Antibody substitutions against an iron-only hydrogenase system regulator

The surface covered by this antibody Fv is a patch of loops and helices, edged by a strand, on a bacterial iron-only hydrogenase system regulator. Every structure and outcome here is a computed prediction, and none has been confirmed by experiment.

Target: MPLEKHVIFGVHITDRIHHVDPVQHLFTEFGCSIRTRLGLHEAQKDFCSPNGLIVLEMVGDDDTHKEFIDKLNAIEGVEAQQMVFDHP

Starting design: VH: QVQLLQSGAELVRPGSSVKISCKASGYTFTSYYIHWVKQRPGQGLEWIGQIYPPNGRTHYNGNFRDKATLTADKSSSTAYMHLSSLTSEDSAVYFCARRSEESPAFAYWGQGTLVTVSA VL: DIQMTQSPASLSVSVGETVTITCRASENIGNYLIWYQQKQGKSPQLLVYAADNLADGVPSRFSGSGSGTQYSLKINSLQSEDFGSYYCQHAYLAPRTFGAGTKLEIK

Co-folded model of the target and the binder:
């Protein structure tokens, strides 16, 4: 098997309470391309942060990743960026 | 109470440009997107784009990417739409809008700004 | 881009009748479907959000329904103030496109 790239999505959700449902719908649509999902928020003091940060470890081809990140960035309140680590 | 107050009607010549303002009050301006919508006389609604005032991030309908430029001034709680290279196709009423507190639906609308492009 | 196909383009009906306006999305929009009413010369007003939730102050003769790609707005027992234009809009992925509208006219 050829070595796979490591592709990480960072997904920032501003105004979290009102924007999370479209993100979940999209995650379901692309669920087969998500290997690992890690949610980050401040939860140390009786509060959940209004902003959310999600880290995704991705699998699958580059075209699917481009479609997914473009759709994420098309959701109001969402900014998504990716990091790609090649295996030479 | 949430209000969006738009600048007044504009009569402009073809090839020129216009800048429409939308002054927000009654809420924290930096907490919500401002959306812009076009309506030509006797026609339907067309979503132009959106801006997030804290960082100025925008998304445009592809039909308007070379026509409209959205900006926001946090210090005056005012959003702006700049329309360039005006033609008769740009004659319309332009609205700004903001979502409700509970849903992405546009619950708050400006009164509209009529732009008339005439030779 | 997600296309919204709204029908019919116009209806001519009488007070007291029941009408249904439909809106089809070109892809699944996850119930992020909105209905607006617009009177001549006025700004649009929110009627329904999330496919089936009535906005505050909207009479119960209005109802929204649907899921996935197919949505409807129903107006029971039309009143004279219900005549005007109706638009659907999705609130899923930008661009947040509108349907072409339905003009509801008195017969």
């Amino acid at each position: 098997m050829p070595l796979e790239k490591h592709v990480i999505f960072g997904v920032h959700i501003t105004d979290r309470i009102h924007h999370v449902d479209p993100v979940q719908h999209l995650f379901t649509e692309f669920g087969c391309s998500i290997r690992t999902r890690l949610g980050l928020h401040e939860a140390q003091k009786d509060f959940c942060s209004p902003n959310g940060l999600i880290v995704l470890e991705m699998v699958g081809d580059d075209d699917t990743h481009k479609e997914f990140i473009d759709k994420l960035n098309a959701i109001e309140g969402v900014e998504a960026q990716q990091m790609v680590f090649d295996h030479p | 109470q949430v209000q969006l107050l738009q600048s007044g009607a504009e009569l402009v010549r073809p090839g020129s440009s216009v800048k429409i303002s939308c002054k927000a009050s009654g809420y924290t301006f930096t907490s919500y997107y401002i959306h812009w919508v076009k309506q030509r006389p006797g026609q339907g609604l067309e979503w132009i784009g959106q801006i997030y005032p804290p960082n100025g991030r925008t998304h445009y309908n592809g039909n308007f990417r070379d026509k409209a430029t959205l900006t926001a001034d946090k210090s005056s709680s005012t959003a702006y739409m700049h329309l360039s290279s005006l033609t008769s196709e740009d004659s319309a009423v332009y609205f700004c809008a903001r979502r409700s507190e509970e849903s992405p639906a546009f619950a708050y609308w400006g009164q509209g700004t009529l732009v008339t492009v005439s030779a | 881009d997600i296309q919204m196909t709204q029908s019919p383009a116009s209806l001519s009906v009488s007070v007291g009748e029941t009408v249904t306006i439909t809106c089809r999305a070109s892809e699944n929009i996850g119930n992020y479907l909105i209905w607006y009413q617009q009177k001549q010369g006025k700004s649009p007003q929110l009627l329904v959000y999330a496919a089936d939730n009535l906005a505050d102050g909207v009479p119960s003769r209005f109802s929204g329904s649907g899921s996935g790609t197919q949505y409807s707005l129903k107006i029971n027992s039309l009143q004279s103030e219900d005549f005007g234009s109706y638009y659907c809009q999705h609130a899923y992925l930008a661009p947040r496109t509108f349907g072409a509208g339905t003009k509801l006219e008195i017969k």

Numbering runs sequentially along each chain, without a standard antibody scheme. Binder residues are marked VH or VL, and unmarked residues belong to the target. Each trial is made on, and compared with, the best design so far.

1. Q: VH Y52, in CDR-H2, packs against T14. In which direction does VH Y52R move binding? A: Neither way, by prediction. The arginine only grazes T14 and E79. VH N55 gains a hydrogen bond to E79, and VL E27 loses its salt bridge to K71. The aromatic ring seems dispensable.

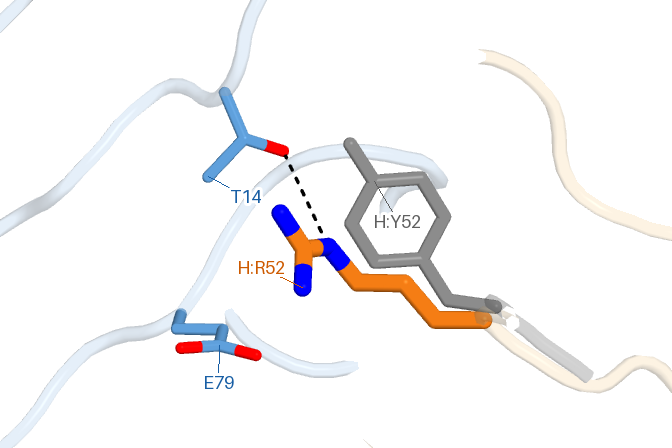
VH Y52R is shown near T14 and E79, with the old side chain gray, the new one orange and target residues blue. In every panel, a dashed line is a polar contact in that particular model; the discussion ignores those that don't recur across predictions.

2. Q: VH E101, in CDR-H3, hydrogen-bonds to H18 through its backbone. Does VH E101Q weaken binding? A: No, predicted binding looks unaffected. The bond persists, as suits a contact that needs no side-chain charge.

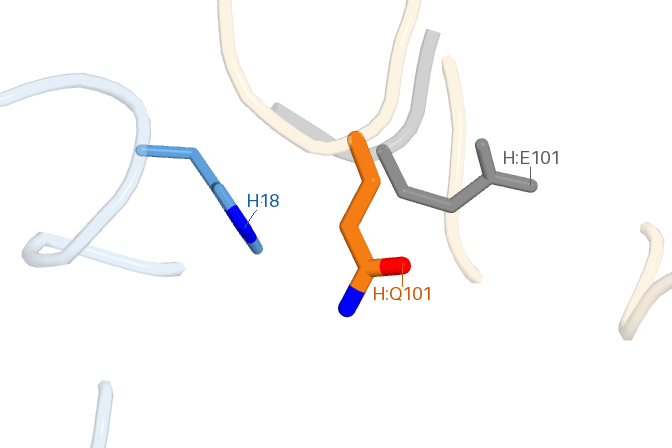
VH E101Q is shown with H18.

3. Q: VH H35, in CDR-H1, hydrogen-bonds to E76. How would binding shift with VH H35R? A: It is not expected to shift. Arginine forms a salt bridge with E76, as does VH R99, while VH R57 and VH H59 bond to the N73 backbone. E76 already pairs with VL R96, so more positive charge may add little.

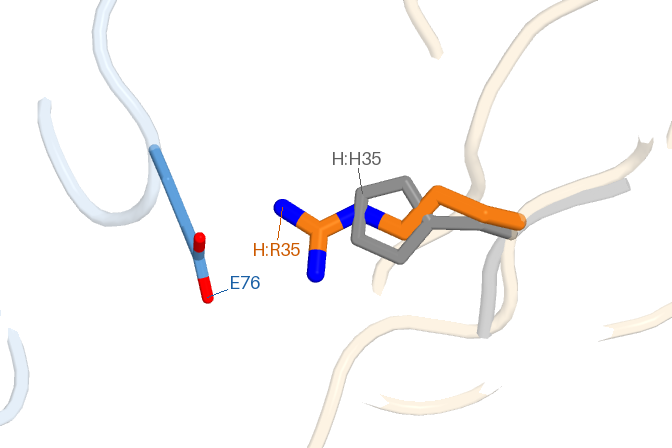
VH H35R is shown with E76.

4. Q: VL L93, in CDR-L3, rests against K71, A74 and I75. What is the verdict on VL L93P? A: Very unfavourable; predicted binding falls sharply. No reliable binding arrangement emerges. Proline lacks leucine's reach and constrains the backbone, which may disturb the neighbouring VL A94 bond to A74.

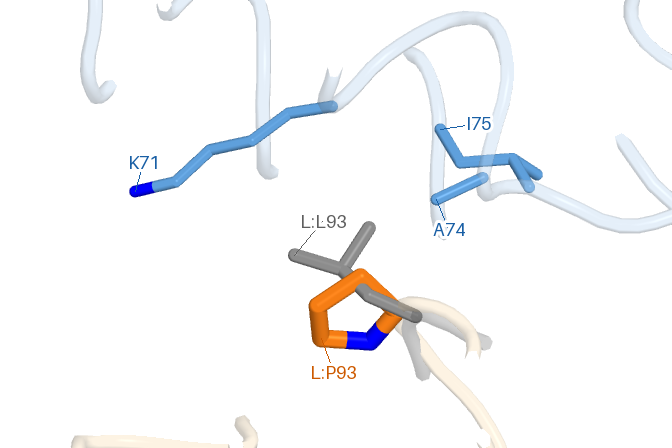
VL L93P is laid onto the earlier design's pose, beside K71, A74 and I75.

5. Q: VH Y33, in CDR-H1, lies against E76 and G77 and bonds to the G77 backbone. What does VH Y33H do to affinity? A: It leaves predicted affinity about the same. Histidine gives up G77 but packs against and hydrogen-bonds to E76, perhaps an even trade.

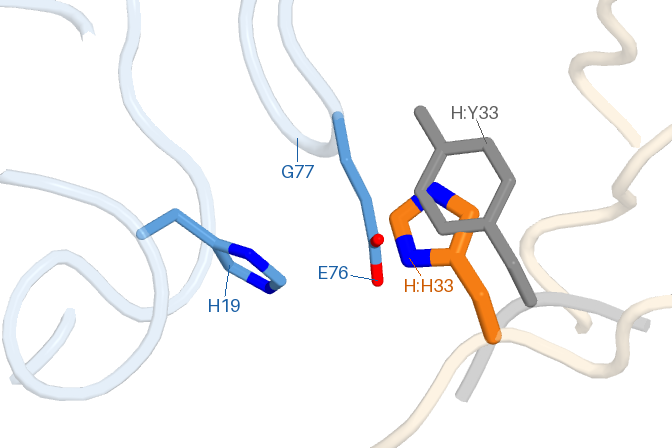
VH Y33H is shown with H19, E76 and G77.

6. Q: VL Y32, in CDR-L1, touches D21 and P22 and bonds to the D21 backbone. Which way does VL Y32H move binding? A: No clear change is predicted. Histidine keeps the packing without the bond, suggesting that the bond matters little. VL N28 meets H25, and the VL E27 salt bridge disappears.

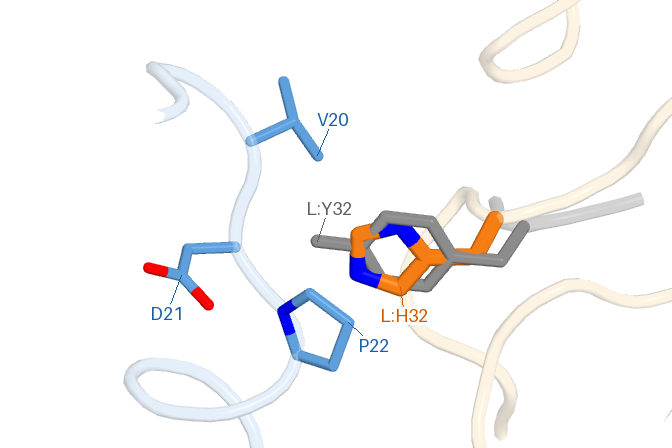
VL Y32H is shown with V20, D21 and P22.

7. Q: VH E102, in CDR-H3, merely brushes H18. Does VH E102A weaken binding? A: No, modelled binding holds steady. Alanine makes no lasting contact, and there was probably little to lose.

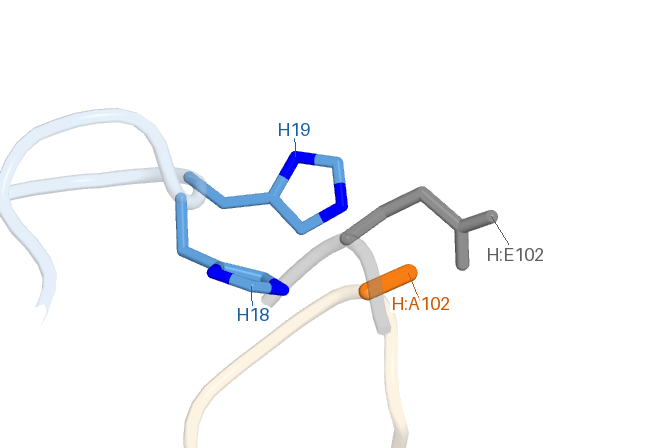
VH E102A is shown near H18 and H19.

8. Q: VL Y92, in CDR-L3, packs against P22 and H25. How would binding shift with VL Y92L? A: It is predicted to strengthen, and the substitution is kept. Leucine touches the same pair, the VL N28 backbone bonds to H25, and VH R57 and VH H59 bond to the N73 backbone. A smaller nonpolar side chain may seat better against this helix.

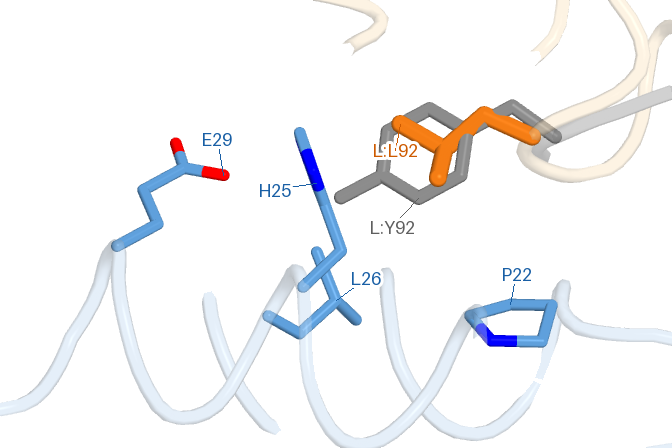
VL Y92L is shown with P22, H25, L26 and E29.

9. Q: VH Y33 now touches E76 and bonds to the G77 backbone. What verdict does VH Y33K earn? A: Neutral; predicted binding is flat. The binder shifts, and lysine bonds to the backbones of N73, A74 and I75. VH Q50 engages A74, while VH R57 trades its bonds to N73 and V78 for a salt bridge with D70. Gains and losses apparently cancel.

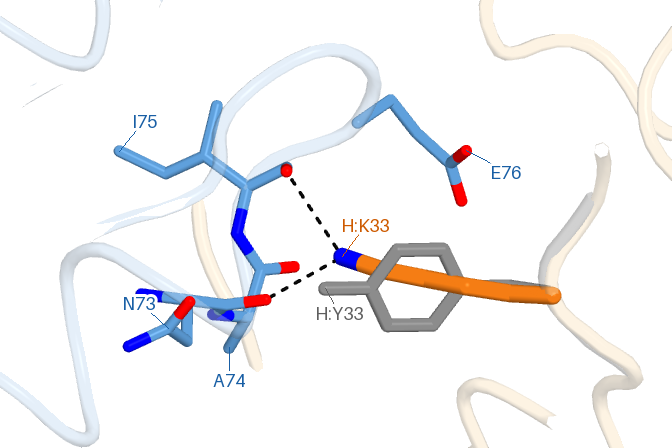
VH Y33K is shown with N73, A74, I75 and E76, the old binder laid onto the new pose.

10. Q: VL A94, in CDR-L3, touches A74 and shares a backbone-to-backbone hydrogen bond with it. What does VL A94I do to affinity? A: It greatly lowers predicted affinity. The complex has no dependable pose. A larger side chain probably crowds a spot where the two backbones must approach closely.

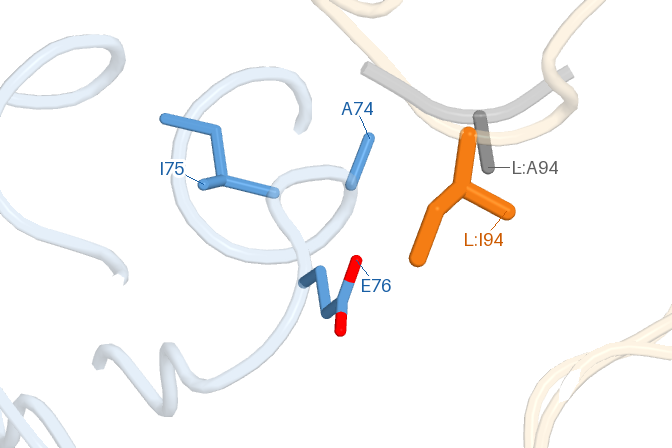
VL A94I is shown with A74, I75 and E76.

11. Q: VH H59, in CDR-H2, packs against A74 and bonds to the N73 backbone. In which direction does VH H59I move binding? A: Downward; predicted binding deteriorates. Isoleucine still touches A74, but its side chain cannot hydrogen-bond, which likely accounts for the loss.

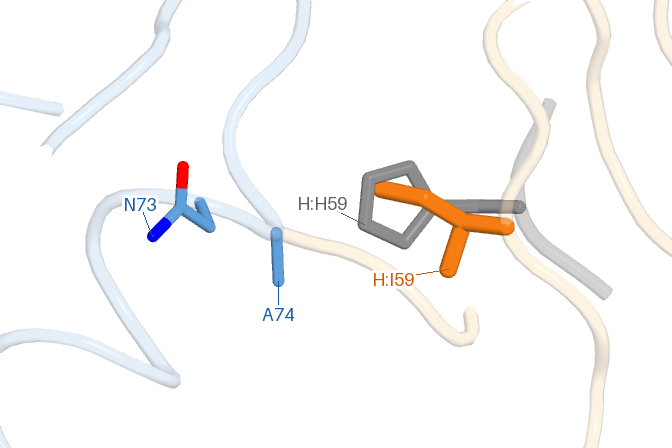
VH H59I is shown with N73 and A74.

12. Q: VL L93 still contacts K71, A74 and I75. Does VL L93I weaken binding? A: Yes, in the prediction it does. Isoleucine keeps K71 and A74 but misses I75. Taken with the proline result, this suggests that leucine's shape and reach matter beyond being nonpolar.

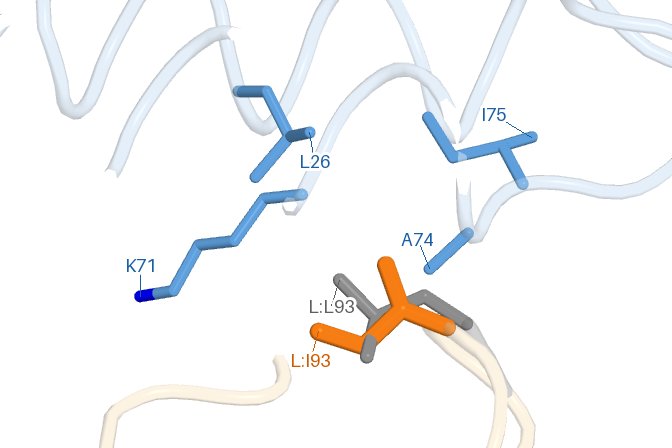
VL L93I is shown with L26, K71, A74 and I75.

13. Q: VL L92 sits against P22 and H25. How would binding shift with VL L92E? A: It is expected to weaken greatly. No convincing pose is found. Tyrosine and leucine both offer nonpolar surface here, whereas burying a charge against P22 is probably costly.

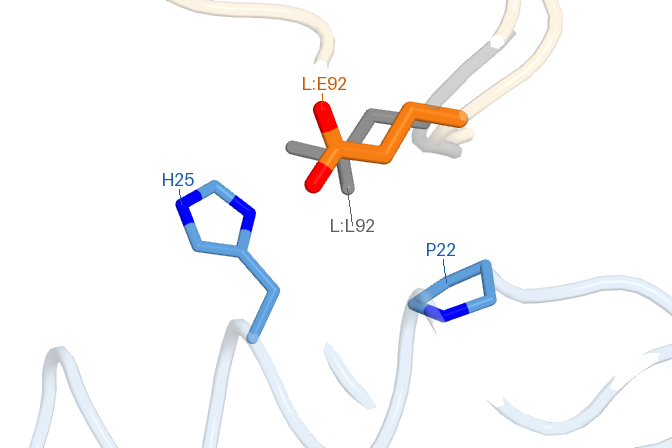
VL L92E is shown with P22 and H25.

14. Q: VH P104, in CDR-H3, has no consistent contact with the target. What is the verdict on VH P104Y? A: Favourable; predicted binding goes up, and the substitution is carried forward. Tyrosine packs against I17, V20, P22 and E76, apparently filling unused, largely nonpolar space. VH R99 gains salt bridges to D15 and E76 and touches I17, while VL Y32 stops packing on D21.

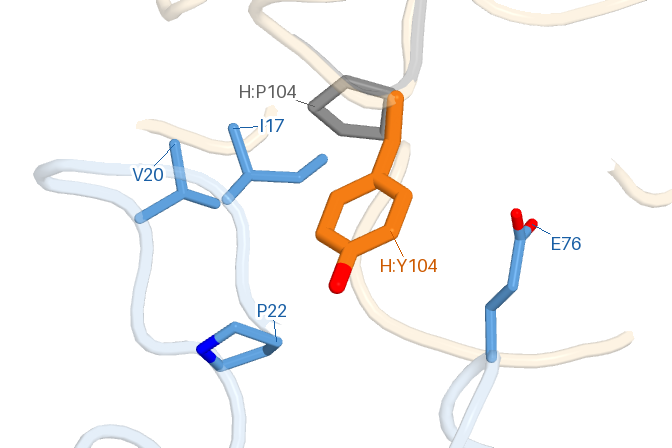
VH P104Y is shown with I17, V20, P22 and E76.

15. Q: VL Y32 now packs against V20 and P22 and bonds to the D21 backbone. What does VL Y32F do to affinity? A: It leaves computed affinity essentially unchanged. Phenylalanine touches V20, D21, P22 and H25, and the VH E102 backbone bonds to H19. Again, the tyrosine hydroxyl appears unnecessary.

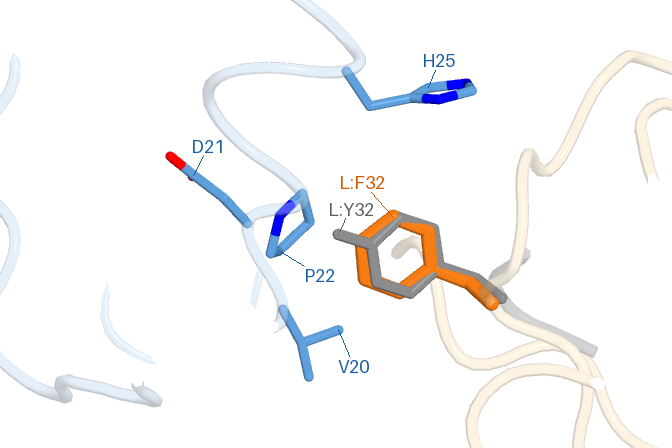
VL Y32F is shown with V20, D21, P22 and H25.

16. Q: VL Y32 retains those contacts with V20, D21 and P22. Which way does VL Y32V move binding? A: Upward; predicted binding improves, and valine stays. It touches only V20, while VL N28 packs on H25 and VL N53 on H19. The VL E27 salt bridge and the VH R99 contact with I17 are lost. Since neither replacement ring helped, shedding bulk may let neighbours settle closer.

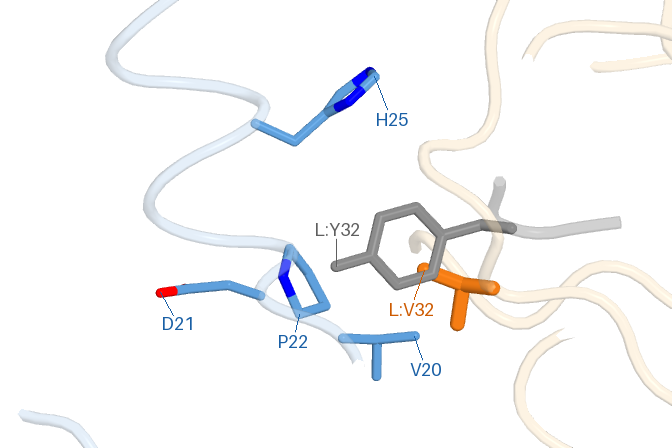
VL Y32V is shown with V20, D21, P22 and H25.

17. Q: VL A94 still makes its backbone bond to A74. Does VL A94F weaken binding? A: Yes, weaker binding is predicted. Phenylalanine keeps the bond and packs against A74, I75 and E76, but hydrogen bonds vanish from VH Y33 to G77, VH H35 to E76 and VH H59 to N73. As with isoleucine, bulk seems to be the problem, here displacing the VH contacts.

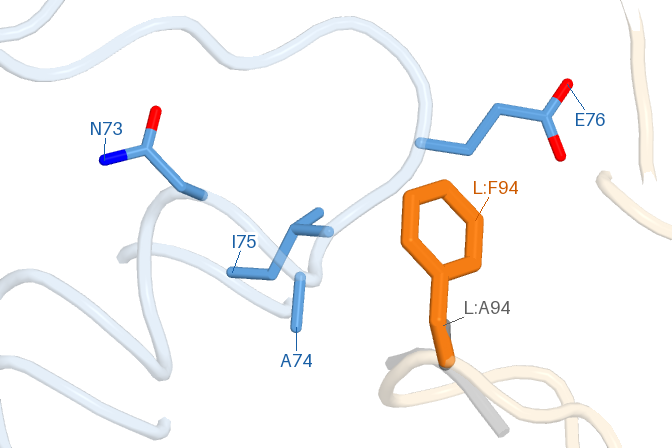
VL A94F is shown with N73, A74, I75 and E76.

18. Q: VL I29, in CDR-L1, only skims H25. How would binding shift with VL I29G? A: It is predicted to weaken sharply. Glycine makes no stable contact. VH R57 gains packing on E79 and VL A94 on A74, while VH H59 loses its N73 bond and VL N53 leaves H19. These contacts hardly explain so large a drop; isoleucine may support the loop's shape from within.

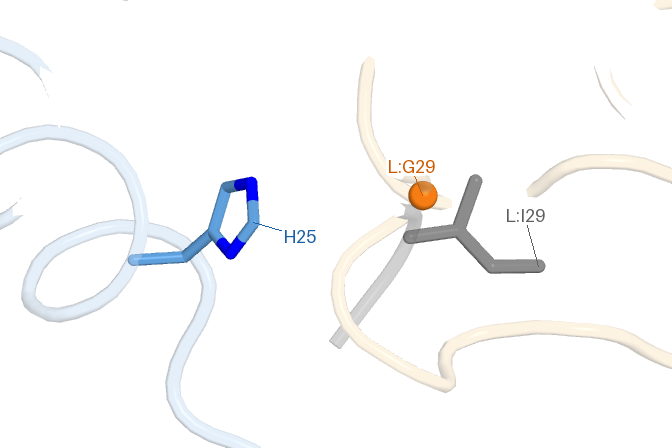
VL I29G is shown near H25.

The best design overall combines VL Y92L + VH P104Y + VL Y32V. It is predicted to bind far better than the starting design, with a confidently modelled interface.

Final design: VH: QVQLLQSGAELVRPGSSVKISCKASGYTFTSYYIHWVKQRPGQGLEWIGQIYPPNGRTHYNGNFRDKATLTADKSSSTAYMHLSSLTSEDSAVYFCARRSEESYAFAYWGQGTLVTVSA VL: DIQMTQSPASLSVSVGETVTITCRASENIGNVLIWYQQKQGKSPQLLVYAADNLADGVPSRFSGSGSGTQYSLKINSLQSEDFGSYYCQHALLAPRTFGAGTKLEIK

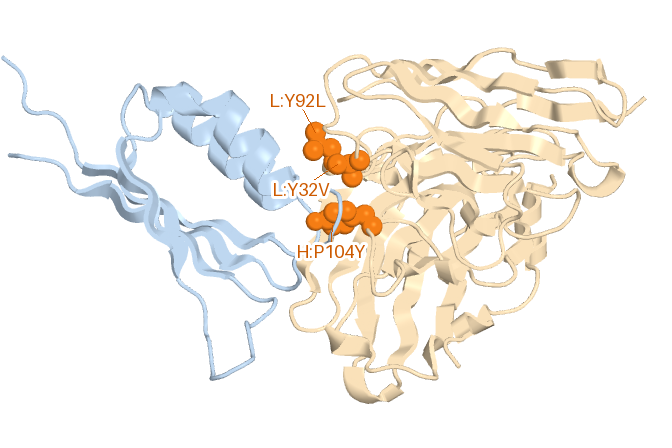
The final complex is shown with the target pale blue, the binder pale orange and the side chains that differ from the start as orange spheres.

What does this target want from a binder? The predictions favour nonpolar side chains of well-matched size over the I17, V20, P22 and H25 patch: a large ring at VH 104, leucine at VL 92 and compact valine at VL 32. Around K71, A74 and I75, they favour leucine at VL 93 and a small residue at VL 94, whose backbone bonds to A74.

Polar contacts complete the modelled interface. VH 59 appears to need a side chain that can hydrogen-bond to the N73 backbone. VH H35, VH R99 and VL R96 surround E76, and adding positive charge nearby brings no predicted gain. VH 33, 52, 101 and 102 tolerate the substitutions tried.

The predictions argue against negative charge at VL 92, proline or isoleucine at VL 93, bulk at VL 94, a purely nonpolar side chain at VH 59 and glycine at VL 29.